# Fitting a nanobody to a Campylobacter thiamin biosynthesis protein

A surface that mixes oily side chains, charges and exposed backbone poses a chemical problem: a binder must displace water without leaving polar groups stranded. This site on a Campylobacter thiamin biosynthesis protein offers all three, spread across strands, loops and a helix.

Target sequence: MLEVSLNGKILKLEYDMSVQEFLASLGFDMKFIALERDGEILAKTNWQDTMMSGGKRYEVVEFVGGG

Starting nanobody: QVQLQESGGGLVQPGSSLRLSCAASGFTFDKYPMAWVRQAPGKGPEWVSSIAAKFFITWYATSVKGRFSISRDNPSKTLYLQMNSLRPEDSAVYYCARQLSPLSEMLLPYRGQGTQVTVSS

Residues are numbered sequentially along each chain, without an antibody numbering scheme. All structures and binding outcomes here are computed, not measured. Each design is built from, and compared with, the best one so far, called the working design.

## 1. P33I/I57D

Q: What happens with P33I/I57D, in the binder's CDR1 and CDR2 loops?

A: Predicted binding is greatly reduced. Binder Pro33 only grazes target Leu26, whereas Ile57 nestles among the target's Leu11, Leu13, Met17, Phe22 and Leu26. Burying a charge there is probably costly, but the variant has no reliable pose and the substitutions are not separated.

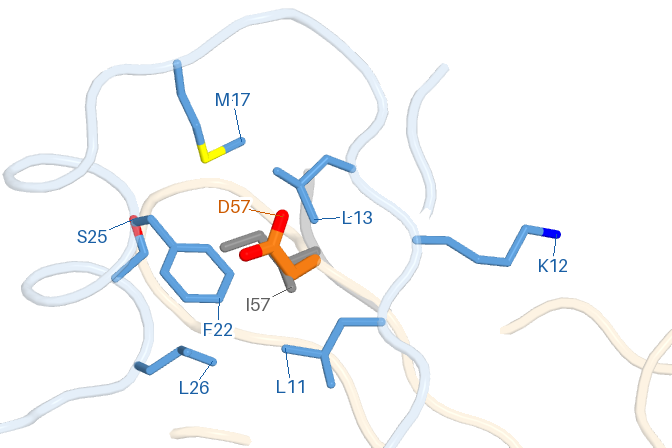
I57D overlaid on the earlier pose near target Leu11, Leu13 and Phe22, with the old side chain gray, the new one orange and target residues blue. These views use one predicted model apiece and draw its polar contacts as dashes; only those that persist from model to model count as bonds in the text.

## 2. K54E

Q: Does reversing a CDR2 charge with K54E matter?

A: Predicted binding is essentially unchanged. Either side chain merely brushes target Ser25, which suggests that this charge has little to interact with. The binder keeps Lys54.

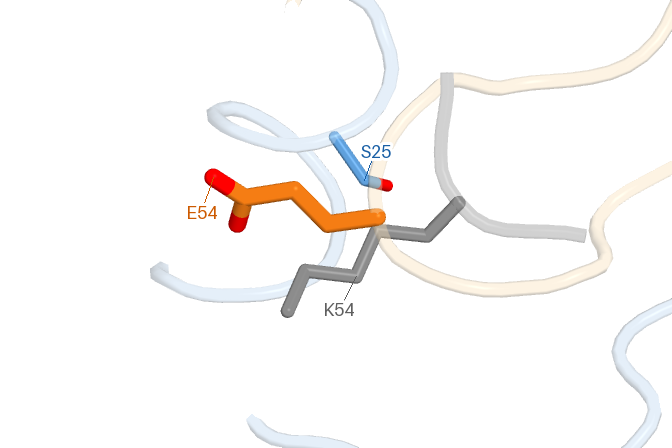
K54E beside target Ser25.

## 3. F56H

Q: How does F56H, exchanging one CDR2 ring for another, fare?

A: It is predicted to diminish binding. Binder Phe56 lies against target Glu14 and Tyr15 and shares a backbone hydrogen bond with Glu14. The more polar histidine may suit this spot less, though the variant cannot be placed confidently.

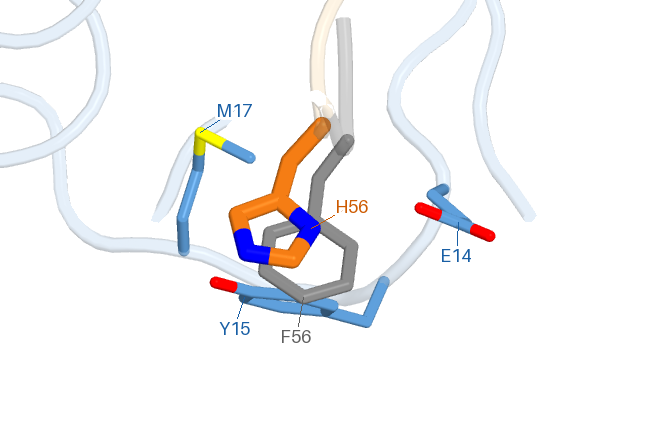
F56H with target Glu14, Tyr15 and Met17.

## 4. W59G

Q: What follows when W59G removes a CDR2 side chain?

A: Predicted binding is reduced. Binder Trp59 covers target Leu11 and Leu26. No dependable pose emerges with glycine, which presumably leaves that oily surface uncovered.

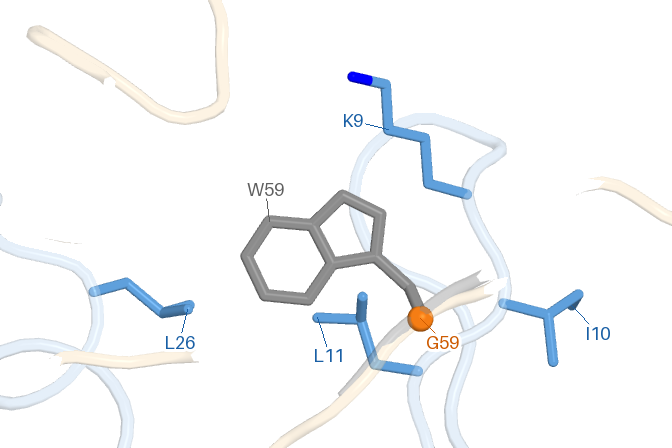
W59G near target Leu11 and Leu26.

## 5. F55G/F56P

Q: What if F55G/F56P replaces two neighboring CDR2 rings?

A: Predicted binding stays about the same, and neither substitution is kept. Binder Gly55 gives up only a faint contact with target Glu14. Pro56 retains the backbone bond to Glu14 and the packing against target Tyr15, so an aromatic ring appears dispensable in this pairing.

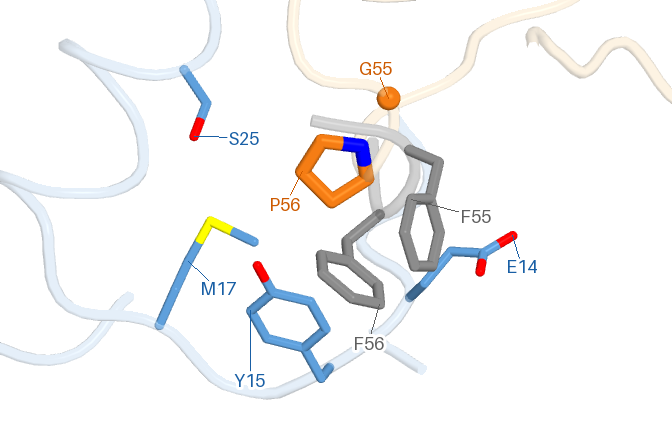
F55G/F56P with target Glu14, Tyr15 and Met17.

## 6. P33L

Q: What does P33L do in CDR1?

A: Predicted binding is improved, making this the working design. Where the binder's proline scarcely reaches target Leu26, leucine rests against it, plausibly extending the hydrophobic interface.

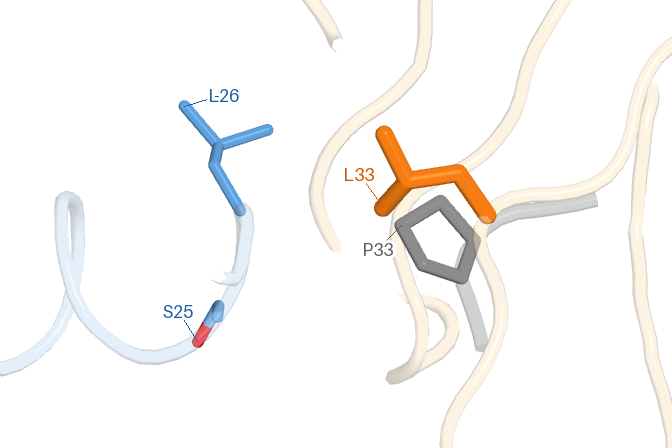
P33L beside target Ser25 and Leu26.

## 7. L33I/I57E

Q: How does the binder respond to L33I/I57E?

A: The pair is predicted to diminish binding sharply, and no trustworthy pose results. It replaces both Leu33, which contacts target Leu26, and Ile57, in the target's hydrophobic cluster. Glutamate in that cluster is the likelier problem, although Ile33 may contribute.

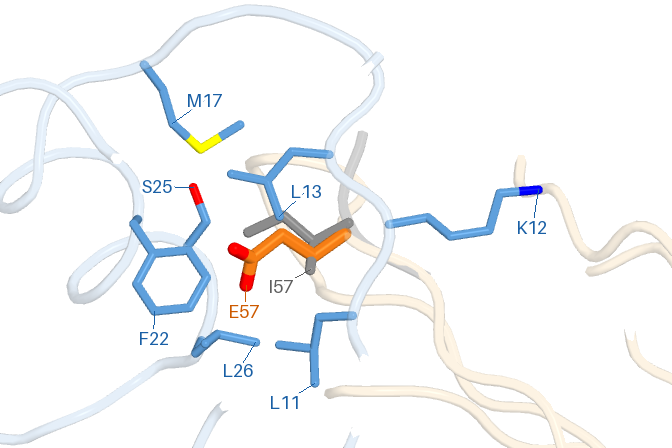
I57E overlaid on the earlier pose, among target Leu11, Leu13, Met17, Phe22 and Leu26.

## 8. F55R/E105L

Q: What comes of F55R/E105L, spanning CDR2 and CDR3?

A: Predicted binding is reduced. In the working design, Phe55 leans on target Tyr15 and Glu105 forms a salt bridge with target Lys9. Arg55 only skims target Glu14, Leu105 finds no steady partner, and binder Ala53 loses its backbone bond to target Ser25. Any of these losses could matter.

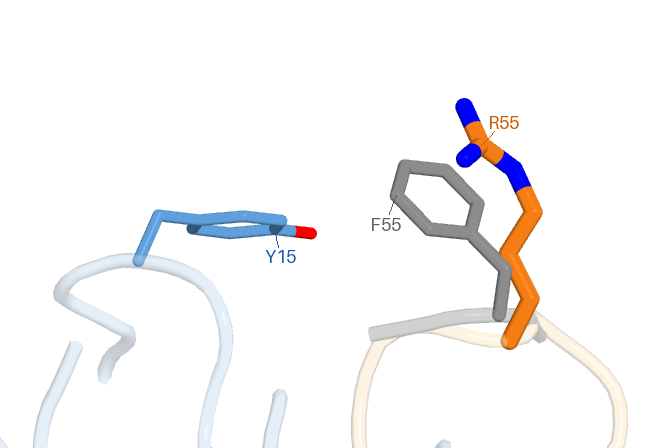
F55R beside target Tyr15.

## 9. F56I/E105Q

Q: Where does F56I/E105Q leave the binder?

A: These substitutions are predicted to diminish binding. Ile56 keeps the backbone bond to target Glu14 but loses the packing against target Tyr15 and Met17. Neutral Gln105 gives up the salt bridge to target Lys9, so either change may be responsible.

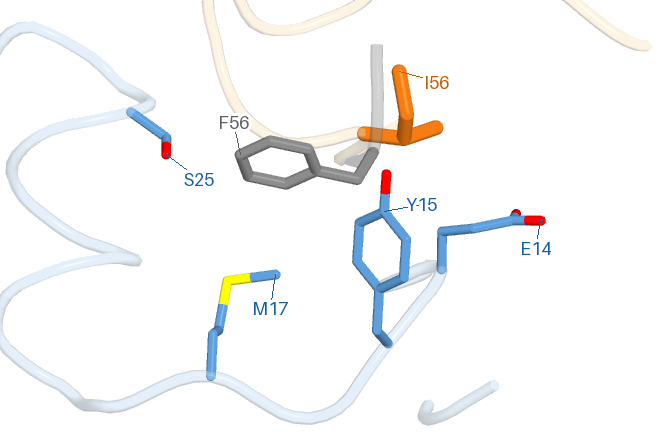
F56I with target Glu14, Tyr15 and Met17.

## 10. W59P

Q: What is the effect of W59P in CDR2?

A: Predicted binding is greatly reduced, with no reliable pose. Proline lacks the broad ring that covers target Leu11 and Leu26. It may also distort the backbone beside binder Thr58, which hydrogen-bonds to target Lys12.

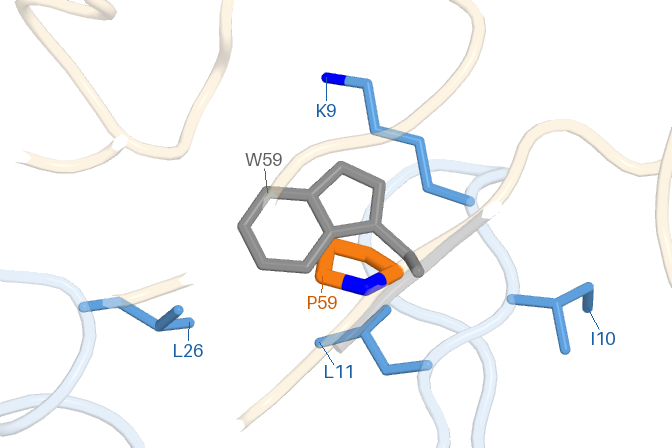
W59P near target Ile10, Leu11 and Leu26.

## 11. E105P

Q: And what does E105P do in CDR3?

A: It is predicted to diminish binding severely. Proline cannot form the salt bridge to target Lys9, and its rigid ring might reshape the loop, though the variant's placement is too uncertain to tell.

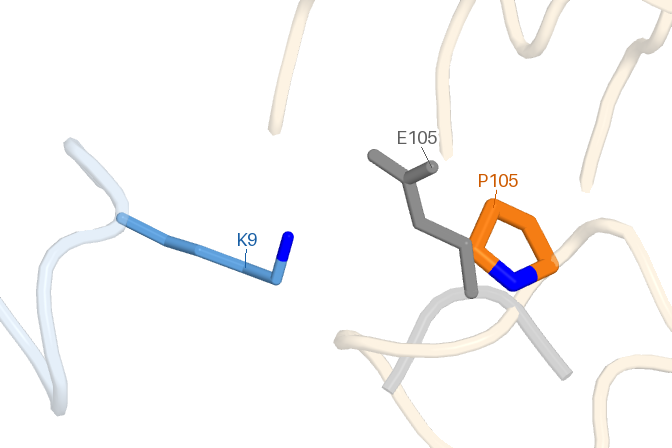
E105P overlaid on the earlier pose beside target Lys9.

## 12. P102V

Q: Does P102V, also in CDR3, make a difference?

A: Predicted binding is about unchanged, so Pro102 stays. Valine preserves the packing against target Leu26 and Phe28, adding contact with target Leu11 and a backbone bond to Leu26. Extra contacts do not guarantee a predicted gain.

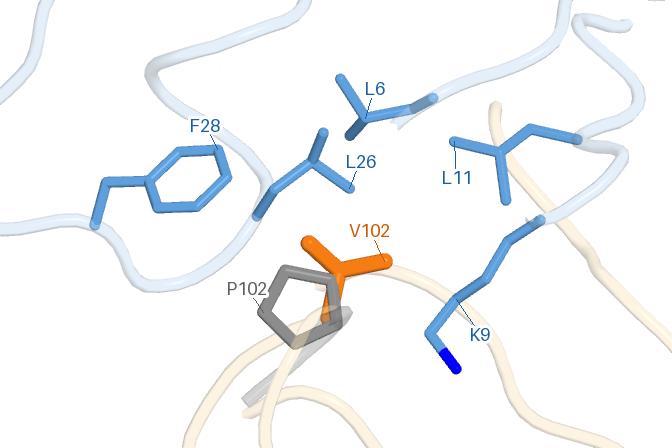
P102V among target Leu11, Leu26 and Phe28.

## 13. A53N/P109D

Q: What results from two polar substitutions, A53N/P109D?

A: The pair is predicted to boost binding, and both enter the working design. In CDR2, Asn53 keeps alanine's backbone bond to target Ser25 and adds hydrogen bonds to the backbone of target Ala24 and Ser25, in the helix. CDR3 position 109 has no steady target contact before or after. Asn53 offers the visible explanation, but its effect is not isolated.

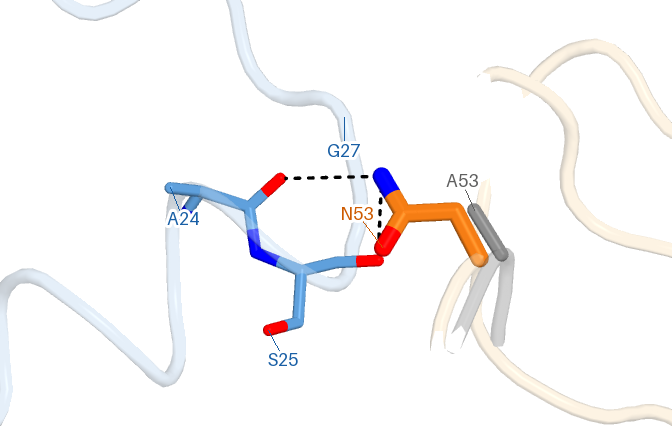
A53N with target Ala24, Ser25 and Gly27.

## 14. I57T

Q: How does the uncharged substitution I57T fare?

A: Predicted binding is greatly reduced. Of the target cluster surrounding isoleucine, threonine packs against only Leu11, and binder Asn53 loses its added hydrogen bonds. Even without a charge, a smaller, more polar side chain seems a poor filling for this pocket.

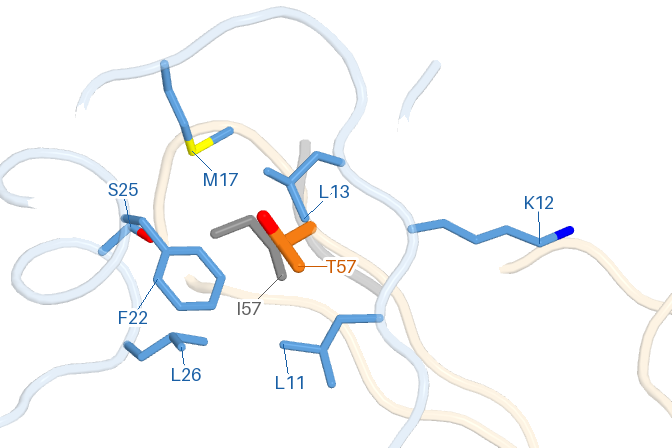
I57T among target Leu11, Leu13, Met17, Phe22 and Leu26.

## 15. T58K/L103I

Q: What happens when T58K/L103I alters CDR2 and CDR3 together?

A: A large reduction in binding is predicted. Lys58 keeps the backbone bond to target Lys12 and gains a salt bridge with target Glu14. Ile103 still meets target Leu6, Asn7 and Phe28 and adds a hydrogen bond to Lys9, but loses leucine's contact with Glu62. Binder Phe56 also parts from target Met17. These mixed changes do not explain so large a drop.

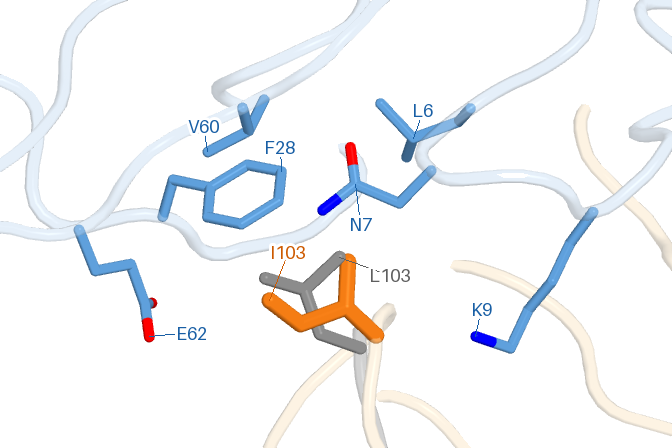
L103I near target Leu6, Asn7, Phe28 and Glu62.

## 16. F55G/S104N

Q: What does F55G/S104N bring?

A: Predicted binding is improved, and this becomes the working design. Here binder Phe55 only grazes target Glu14 and Tyr15, and Gly55 just brushes Glu14. CDR3 position 104 has no steady partner either way. Binder Asn53 even loses its bond to target Ala24, so the contacts leave the gain unexplained.

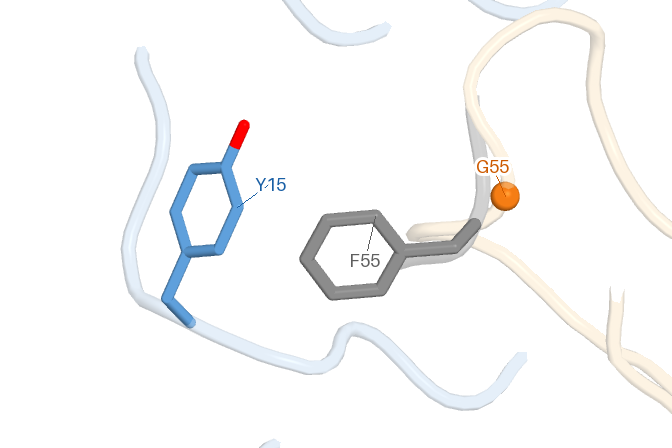
F55G beside target Tyr15.

## 17. T58E/L103F

Q: How does T58E/L103F compare?

A: Predicted binding is reduced. Glu58 retains the backbone bond to target Lys12 but brings a like charge close to target Glu14. Phe103 trades contact with target Leu6 for Val60. Repulsion, altered fit or both could account for the result.

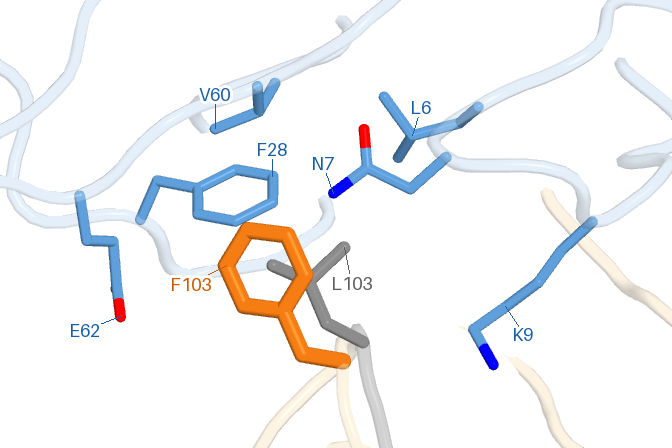
L103F near target Leu6, Phe28, Val60 and Glu62.

## 18. I57S/T58A

Q: What if I57S/T58A shortens two adjacent CDR2 side chains?

A: This is predicted to diminish binding greatly. Ala58 preserves the backbone bond to target Lys12, but Ser57 makes only glancing contacts in the pocket that isoleucine fills. Lost hydrophobic packing is the likely cause, consistent with I57T alone.

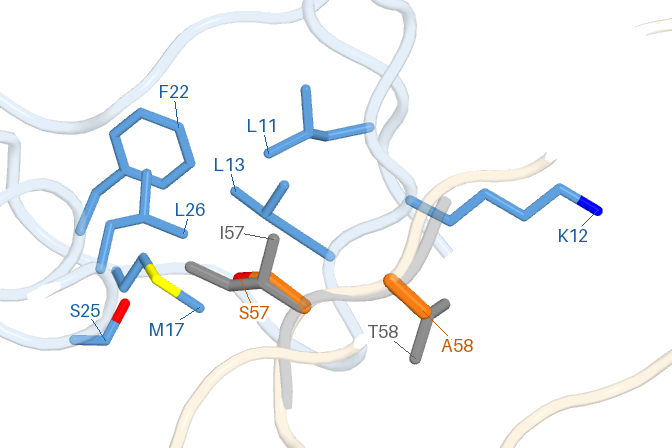
I57S/T58A with target Lys12, Leu13, Met17 and Phe22.

## What this target wants from a binder

Design 16 is the best overall, with predicted binding greatly improved over the start and a confidently modelled interface. It carries P33L/A53N/F55G/S104N/P109D.

Final nanobody: QVQLQESGGGLVQPGSSLRLSCAASGFTFDKYLMAWVRQAPGKGPEWVSSIANKGFITWYATSVKGRFSISRDNPSKTLYLQMNSLRPEDSAVYYCARQLSPLNEMLLDYRGQGTQVTVSS

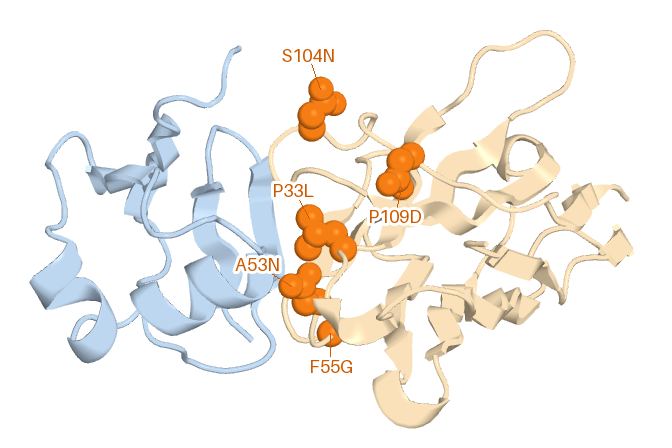
The final complex, with the target pale blue, the binder pale orange and side chains that differ from the start as orange spheres.

The predictions favor a hydrophobic center: binder Ile57 among target Leu11, Leu13, Met17, Phe22 and Leu26, with the broad Trp59 ring alongside and Leu33 reaching Leu26. In CDR3, proline or valine serves at 102, and leucine at 103 is the safer partner for target Phe28, although its replacements appear only in paired substitutions.

Around that center, the favored designs hold backbone hydrogen bonds from binder positions 53, 56 and 58 to target Ser25, Glu14 and Lys12, respectively. They place asparagine at 53, threonine at 58, a nonpolar side chain at 56 against target Tyr15, and glutamate at 105 opposite target Lys9. Binder positions 54 and 55 appear more forgiving.

The predictions argue against small polar or charged residues at binder position 57, glycine or proline at 59, histidine at 56 and giving up Glu105, especially for proline. Designs with either charge at 58 also fare worse, though that evidence is entangled with changes at 103.